Designing a minibinder for a Bacteroidota carrier domain

A methionine near the start of a helix marks this site on a carrier domain-containing protein from Bacteroidota. The binder is a three-helix protein of 75 residues. All structures and binding effects here are computed estimates, untested by experiment.

Target sequence: MDTIKEFIDKIVEALEITDFDLLPETSFRDFPNWSSMNALILIAMFETEYDVTLTGETLRNCNTVQDLYDLLPKE

Starting binder: SRSPKRRAIMKILMKAIRKFNREQKKNGKELSEEEEVKEAIEFVIEKVKEEGGEDEEGIEMVKRFIEQIKNYFKL

The two are predicted to dock like this:
């Protein structure tokens, strides 16, 4: 299971974020150039990296990096 | 389920979405969110076919990705 630091590193790589510090409390809608394509990338990342389905309703109910991390299987 | 082939398909998916995003910004098209997402899906499918081949795990991962996108955007 990835640590939150490893999870953040994957988000940063997937969204090609530079010069912006992502913390667990960071809202992903505050990421540079947040857009519909970034939502697709997050959905793809959850499927490809973690084999987790990220639904539209779930994503709409999330706000922070920590919220996204909490969707990963813990056990 | 973390085979080398899954990792390769994952890279193709993420690369395709990022490339699509860069090309949309460059072209400056004014597409609705629904139209943009549909075009992104077609682009991803084409790229996986060109680079990912016919691996059963890759095909299934792409199908699951498309299903979640359609559910999220209610397409």
């Amino acid at each position: 299971m990835d640590t939150i630091k490893e999870f953040i590193d994957k988000i940063v790589e997937a969204l090609e974020i530079t010069d912006f510090d992502l913390l667990p409390e960071t809202s992903f809608r505050d990421f540079p150039n947040w857009s519909s394509m970034n939502a697709l990338i997050l959905i793809a990342m959850f499927e490809t990296e973690y084999d987790v389905t990220l639904t539209g309703e779930t994503l709409r109910n999330c706000n922070t990096v920590q919220d996204l991390y909490d969707l990963l299987p813990k056990e | 389920s973390r085979s080398p082939k899954r990792r390769a398909i994952m890279k193709i998916l993420m690369k395709a979405i990022r490339k699509f995003n860069r090309e949309q910004k460059k072209n400056g098209k004014e597409l609705s969110e629904e139209e943009e997402v549909k075009e992104a899906i077609e682009f991803v499918i084409e790229k996986v076919k060109e680079e990912g081949g016919e691996d059963e795990e890759g095909i299934e991962m792409v199908k699951r990705f498309i299903e979640q996108i359609k559910n999220y955007f209610k397409l």

Each variant is made from the working design, the best so far, and compared with it. Replaced residues belong to the binder, and the residues they touch belong to the target.

R18 forms a salt bridge with E16, Q68 touches I43 and T53, and Y72 lies against A39, G56 and L59. After R18G/Q68Y/Y72I, does the binder hold the target more or less avidly?

Prediction: Less avidly, it seems. G18 loses the bridge, Y68 only grazes the target, and I72 keeps just G56. Any of these losses could be responsible.

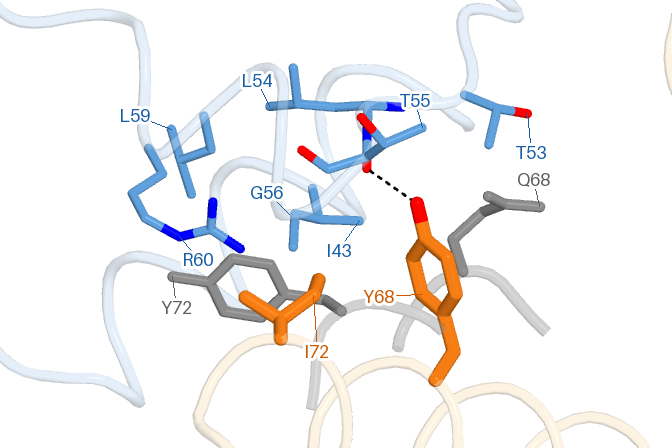
Q68Y and Y72I near target I43, T53 and G56, with old side chains gray, new ones orange and target residues blue. Dashes in these pictures mark polar contacts in a single prediction; the discussion ignores those that don't recur across predictions.

R22 pairs with E16, I69 touches L40, and Y72 covers A39, G56 and L59. What happens to binding in the R22V/I69W/Y72T variant?

Prediction: It likely goes down. W69 spreads from S36 to L59, but this apparently cannot offset V22 losing the salt bridge and T72 reaching only G56.

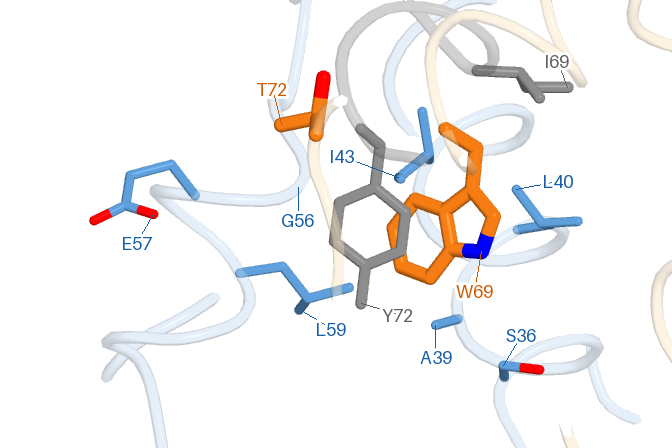
I69W and Y72T near target L40, G56 and L59.

R18 pairs with E16, F20 touches M37, and Y72 rests on A39, G56 and L59. Is R18F/F20L/Y72F expected to increase affinity?

Prediction: No; a large decrease is expected. The variant has no reliable modeled placement, so contacts cannot explain the result.

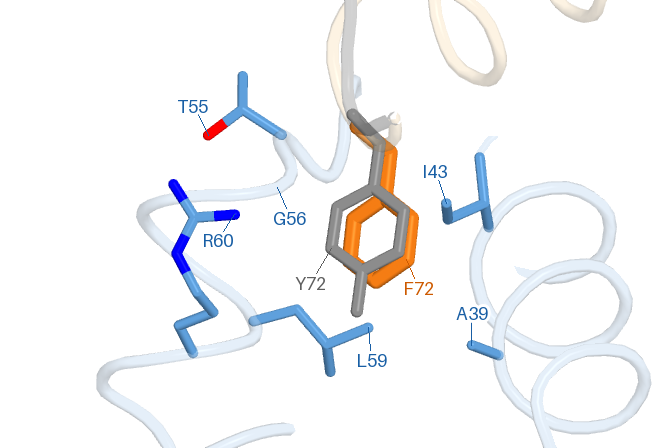
Y72F overlaid on the earlier pose, near target A39, G56 and L59.

K25 grazes N33, E33 hydrogen-bonds to S36, and Y72 covers A39, G56 and L59. Is the effect of K25L/E33T/Y72L on affinity positive, negative, or null?

Prediction: About null, so the working design stays. L25 still grazes N33, T33 loses S36, and L72 touches L59 and R60. New bonds from binder R2 to target E47 and T53 may compensate.

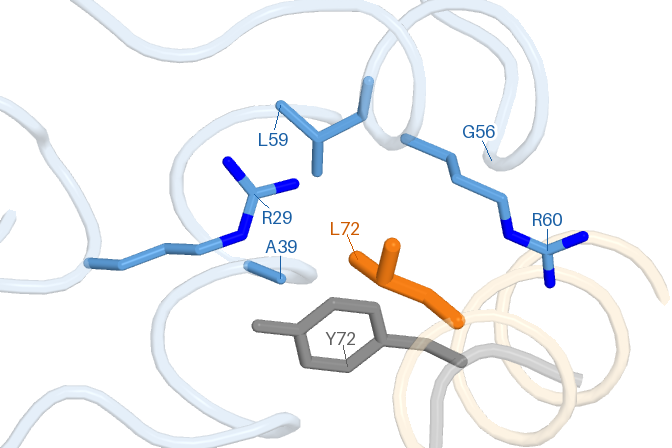
Y72L near target L59 and R60, with the old binder overlaid on the new pose.

F65, in helix 3, sits against I43 and A44. Would F65W be preferred over the working design?

Prediction: Yes, it is modeled to bind far better, and it becomes the working design. W65 keeps those contacts and also touches and hydrogen-bonds to E47. Tryptophan's larger ring and NH donor probably suit a greasy patch edged by an acid.

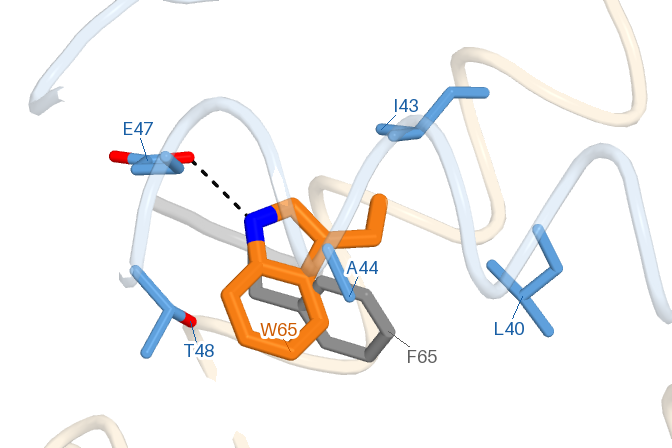
F65W near target I43, A44 and E47.

L13 touches L40, E36 has no steady partner, and N71 touches G56 and hydrogen-bonds to E57 and R60. After L13I/E36L/N71D, is binding more or less avid?

Prediction: Less avid, it seems. L36 gains M37 and D71 forms a salt bridge with R60, but I13 loses L40. Lost packing may outweigh the gains.

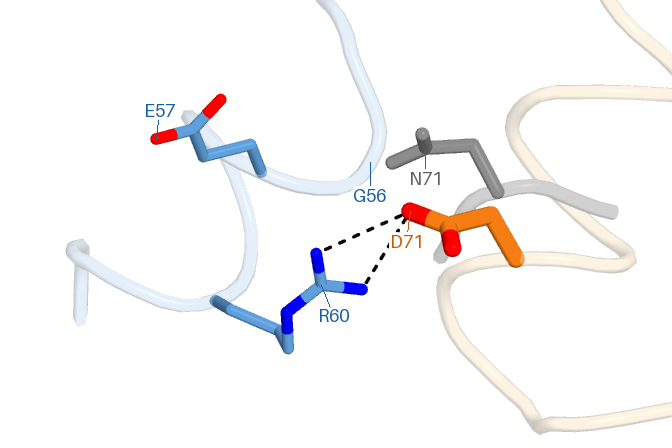
N71D near target G56, E57 and R60.

R64 pairs with E47, I66 touches L40, and N71 bonds to E57 and R60. What happens to binding with R64E/I66V/N71L?

Prediction: It likely drops sharply. E64 and V66 lose their partners, while L71 keeps G56 and a backbone bond to R60 but has no polar side chain. An acid at 64 may also repel target E47.

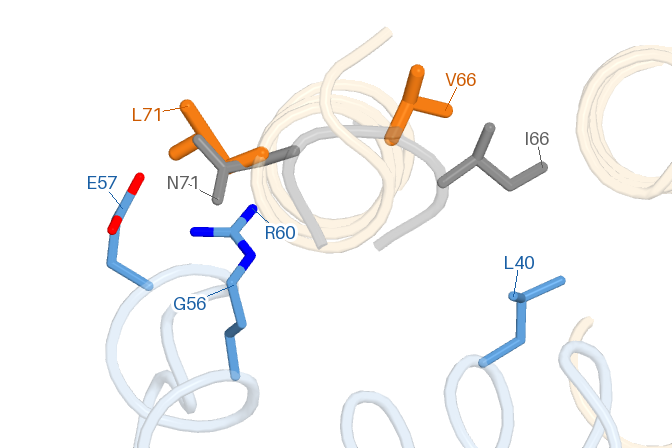
I66V and N71L near target L40, E57 and R60.

N71 meets G56, E57 and R60. Is N71D alone expected to increase affinity?

Prediction: No; little change is expected, and it is not kept. D71 retains these partners and adds a salt bridge to R60, perhaps worth little because it displaces a hydrogen bond. The earlier decline therefore more likely involves L13I or E36L.

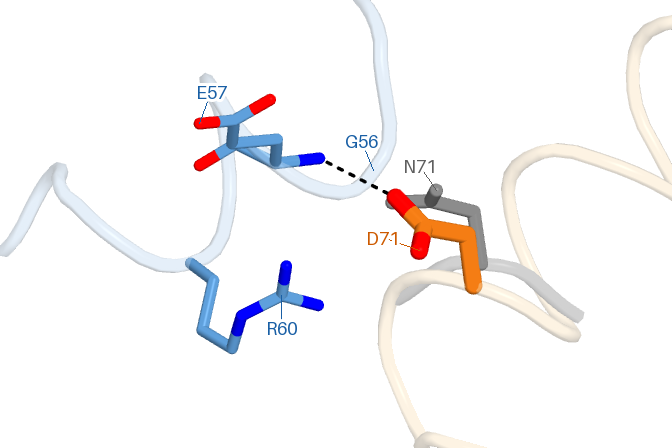
N71D near target G56, E57 and R60.

I17, in helix 1, lies against M37 and I41. Is the effect of I17S positive, negative, or null?

Prediction: Positive, and it joins the working design. S17 touches only M37, but binder V44 now meets target M37 and L40, and binder E36 hydrogen-bonds to target S36. The smaller side chain may let helix 2 settle closer.

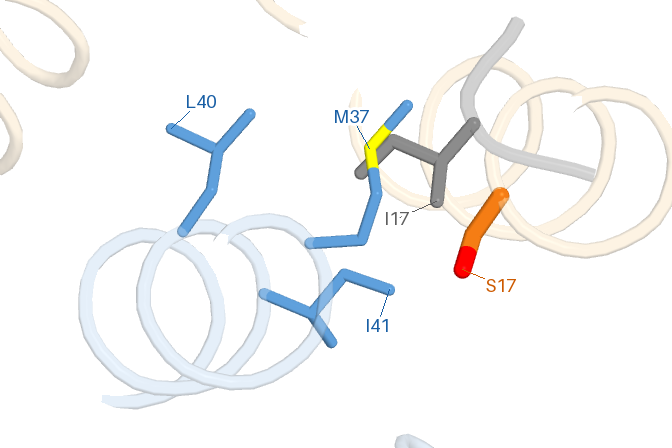
I17S near target M37, L40 and I41.

R18 pairs with E16, and F73 touches S36. Y72 now hydrogen-bonds to R29 and covers A39, G56, L59 and R60. Would R18W/Y72M/F73S be preferred?

Prediction: No, the working design is expected to bind far better. W18 hydrogen-bonds to E16 without a charge, M72 keeps only G56 and L59, and S73 loses contact. These losses probably add up.

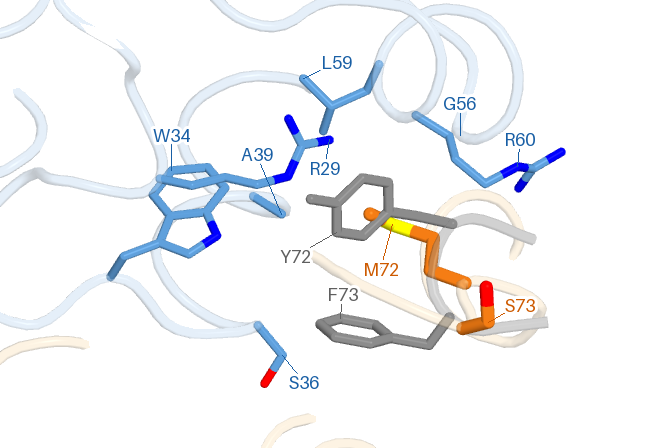
Y72M and F73S near target R29, S36 and L59.

Binder E36 bonds to S36, V44 touches M37 and L40, and I66 grazes L40. After E36Q/V44A/I66Q, is binding more or less avid?

Prediction: Much less avid, it seems. Q36 only brushes M37, and the new alanine and Q66 lack steady contacts. Thinner hydrophobic cover over target M37 and L40 is a plausible cause.

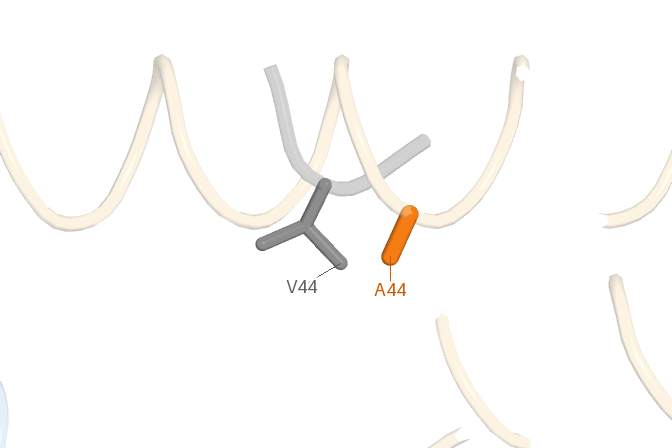
V44A with the old binder overlaid on the new pose, and no target residue close enough to draw.

Y72 bonds to R29 and packs against A39, G56, L59 and R60. What happens to binding with Y72W?

Prediction: It likely falls steeply. W72 keeps the packing partners, but the hydrogen bonds to R29 and R60 disappear and the binder shifts. Tyrosine's shape and hydroxyl seem to fit this pose better than a larger ring.

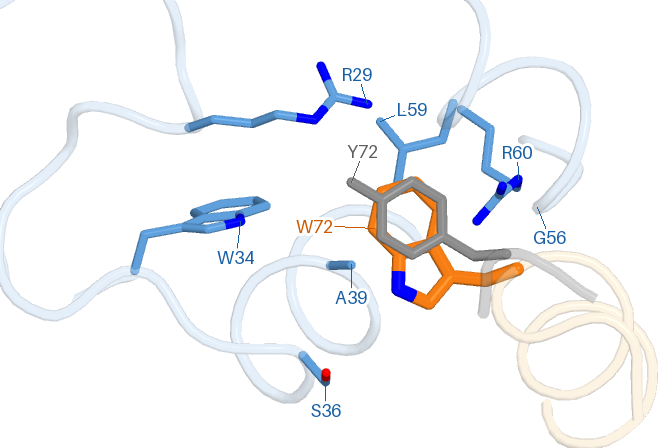
Y72W near target R29, L59 and R60.

L13 touches L40, F20 touches M37, and V37 grazes S36. Is L13E/F20Y/V37A expected to increase affinity?

Prediction: No; a large decrease is expected. Y20 keeps M37, but E13 and A37 have no steady contact. A charge near the target's nonpolar L40 may be costly, though it is not tested alone.

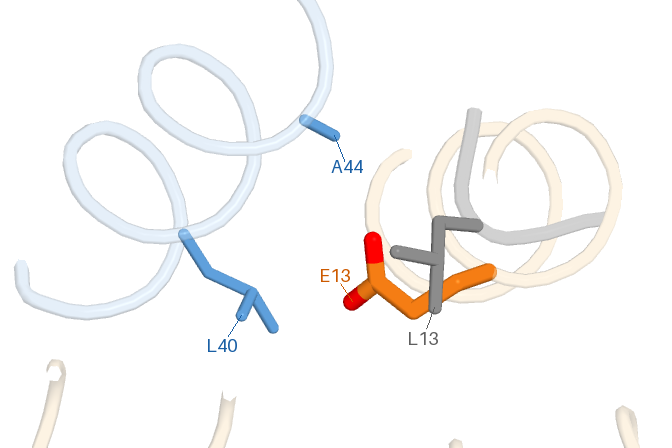
L13E near target L40 and A44, with the old binder overlaid on the new pose.

R18 pairs with E16, V44 covers M37 and L40, and F73 touches S36. Is the effect of R18F/V44K/F73M positive, negative, or null?

Prediction: Strongly negative. All keep their neighbors, but F18 cannot form the salt bridge and K44 brings a charge to a hydrophobic patch. Either could hurt.

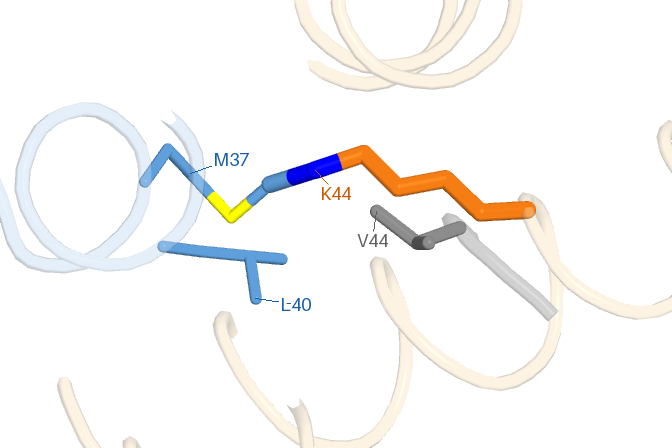
V44K near target M37 and L40.

Y72 spans R29, A39, G56, L59 and R60. Would Y72L alone be preferred?

Prediction: No, the working design is modeled to bind far better. L72 touches only G56, and the binder shifts. Leucine was tolerated earlier with other replacements, so tyrosine's value probably depends on its surroundings, which now include the R29 bond.

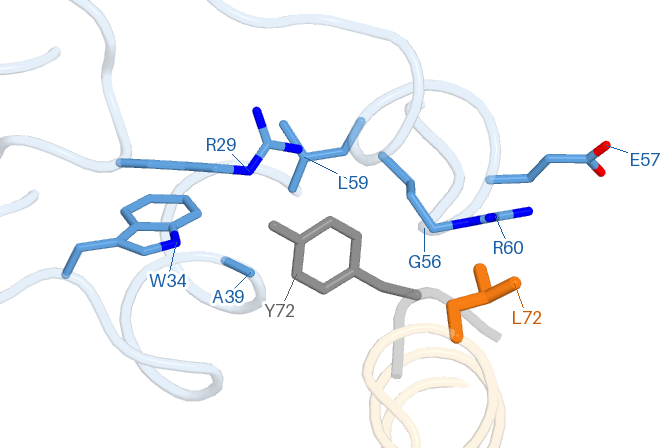
Y72L near target R29, G56 and L59.

R6 forms salt bridges with E47 and D51 and touches T48, M14 touches A14, and A40 touches M37. After R6Y/M14F/A40L, is binding more or less avid?

Prediction: More avid, it seems, and all three enter the working design. Y6 keeps T48 without the bridges, F14 adds I41, and the new leucine adds S36. Broader packing may outweigh the lost charge pairs, but no single replacement can be credited.

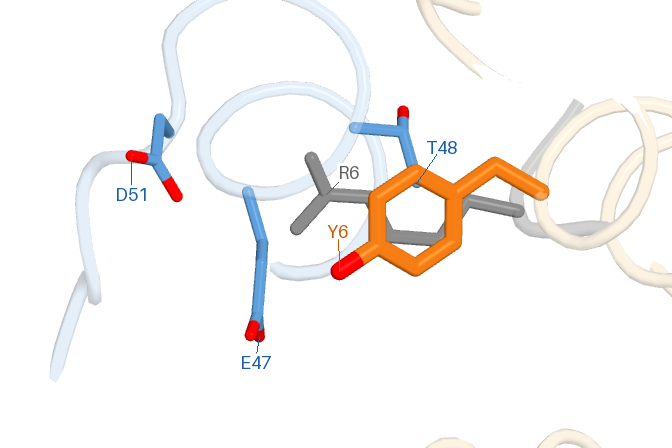
R6Y near target E47, T48 and D51.

S17 touches M37. What happens to binding when S17I restores the original residue?

Prediction: It likely drops sharply. I17 meets L40 and I41, but the binder shifts, and its Y6 and M10 leave target T48. This supports the inference that position 17 has little room.

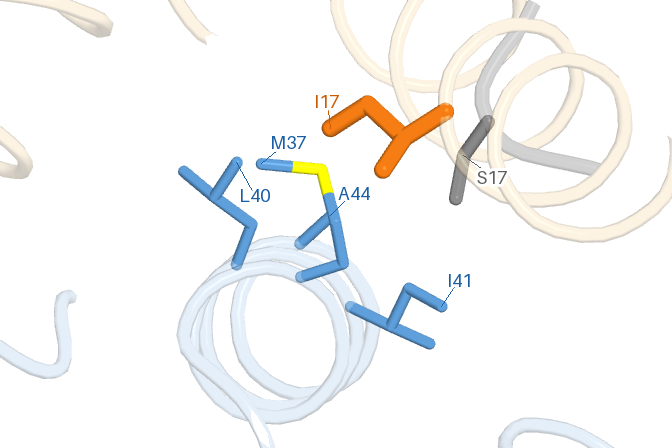
S17I near target M37, L40 and I41, with the old binder overlaid on the new pose.

K70 has no steady partner, Y72 spans R29 to R60, and F73 touches S36. Is K70R/Y72V/F73L expected to increase affinity?

Prediction: No; a large decrease is expected. R70 stays free, V72 touches only A39, L73 just brushes S36, and the pose moves. Losing the aromatic rings probably loosens this end of helix 3.

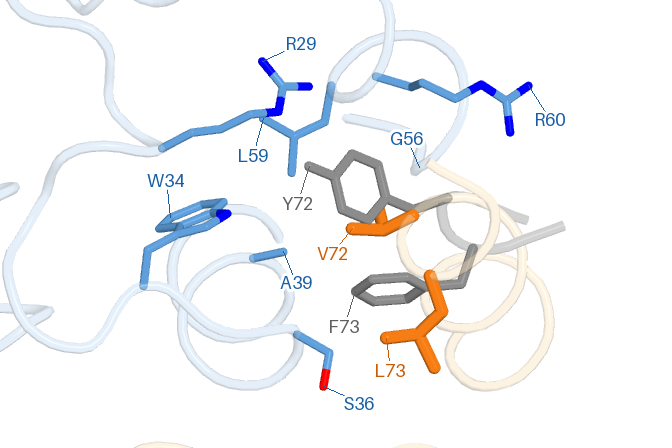
Y72V and F73L near target R29, S36 and A39.

M10, in helix 1, lies on A44 and T48. Is the effect of M10I positive, negative, or null?

Prediction: Strongly negative. I10 keeps only T48, and binder F14 and F20 lose target A14 and M37. A shorter, branched side chain may lack methionine's flexible reach.

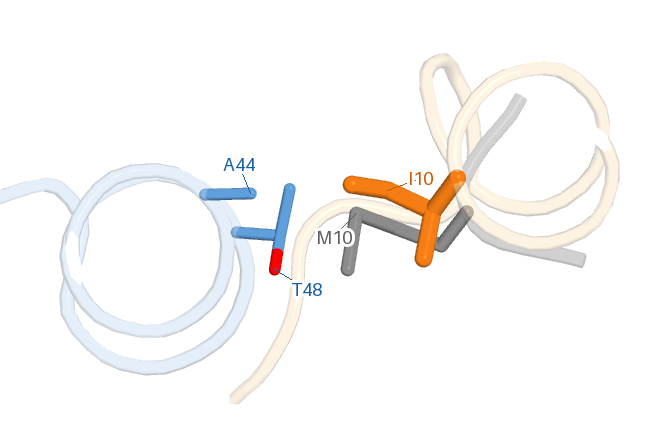
M10I near target A44 and T48.

The best design carries R6Y/M14F/I17S/A40L/F65W. It is predicted to bind far better than the start, with a confidently modeled interface.

Final binder: SRSPKYRAIMKILFKASRKFNREQKKNGKELSEEEEVKELIEFVIEKVKEEGGEDEEGIEMVKRWIEQIKNYFKL

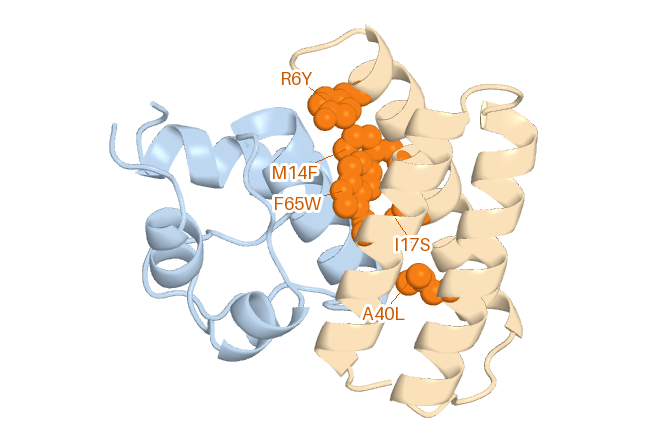
The final complex, with the target pale blue, the binder pale orange and changed side chains as orange spheres.

The predictions favor nonpolar cover along the target helix bearing M37, L40, I41, I43 and A44, supplied by binder L13, F14, F20, L40, V44 and I69. Single replacements give the clearest preferences: tryptophan at 65 beside target E47, tyrosine at 72 reaching target R29, flexible methionine at 10, and a small residue at 17. At binder position 71, asparagine and aspartate serve about equally beside target R60.

Combined replacements suggest, less firmly, keeping binder R18 and R64 near target E16 and E47, keeping F73 against target S36, and avoiding charges at 13 and 44. The models disfavor isoleucine at 10 or 17 and, in the later designs, exchanging the tyrosine at 72 for either a larger ring or an aliphatic side chain.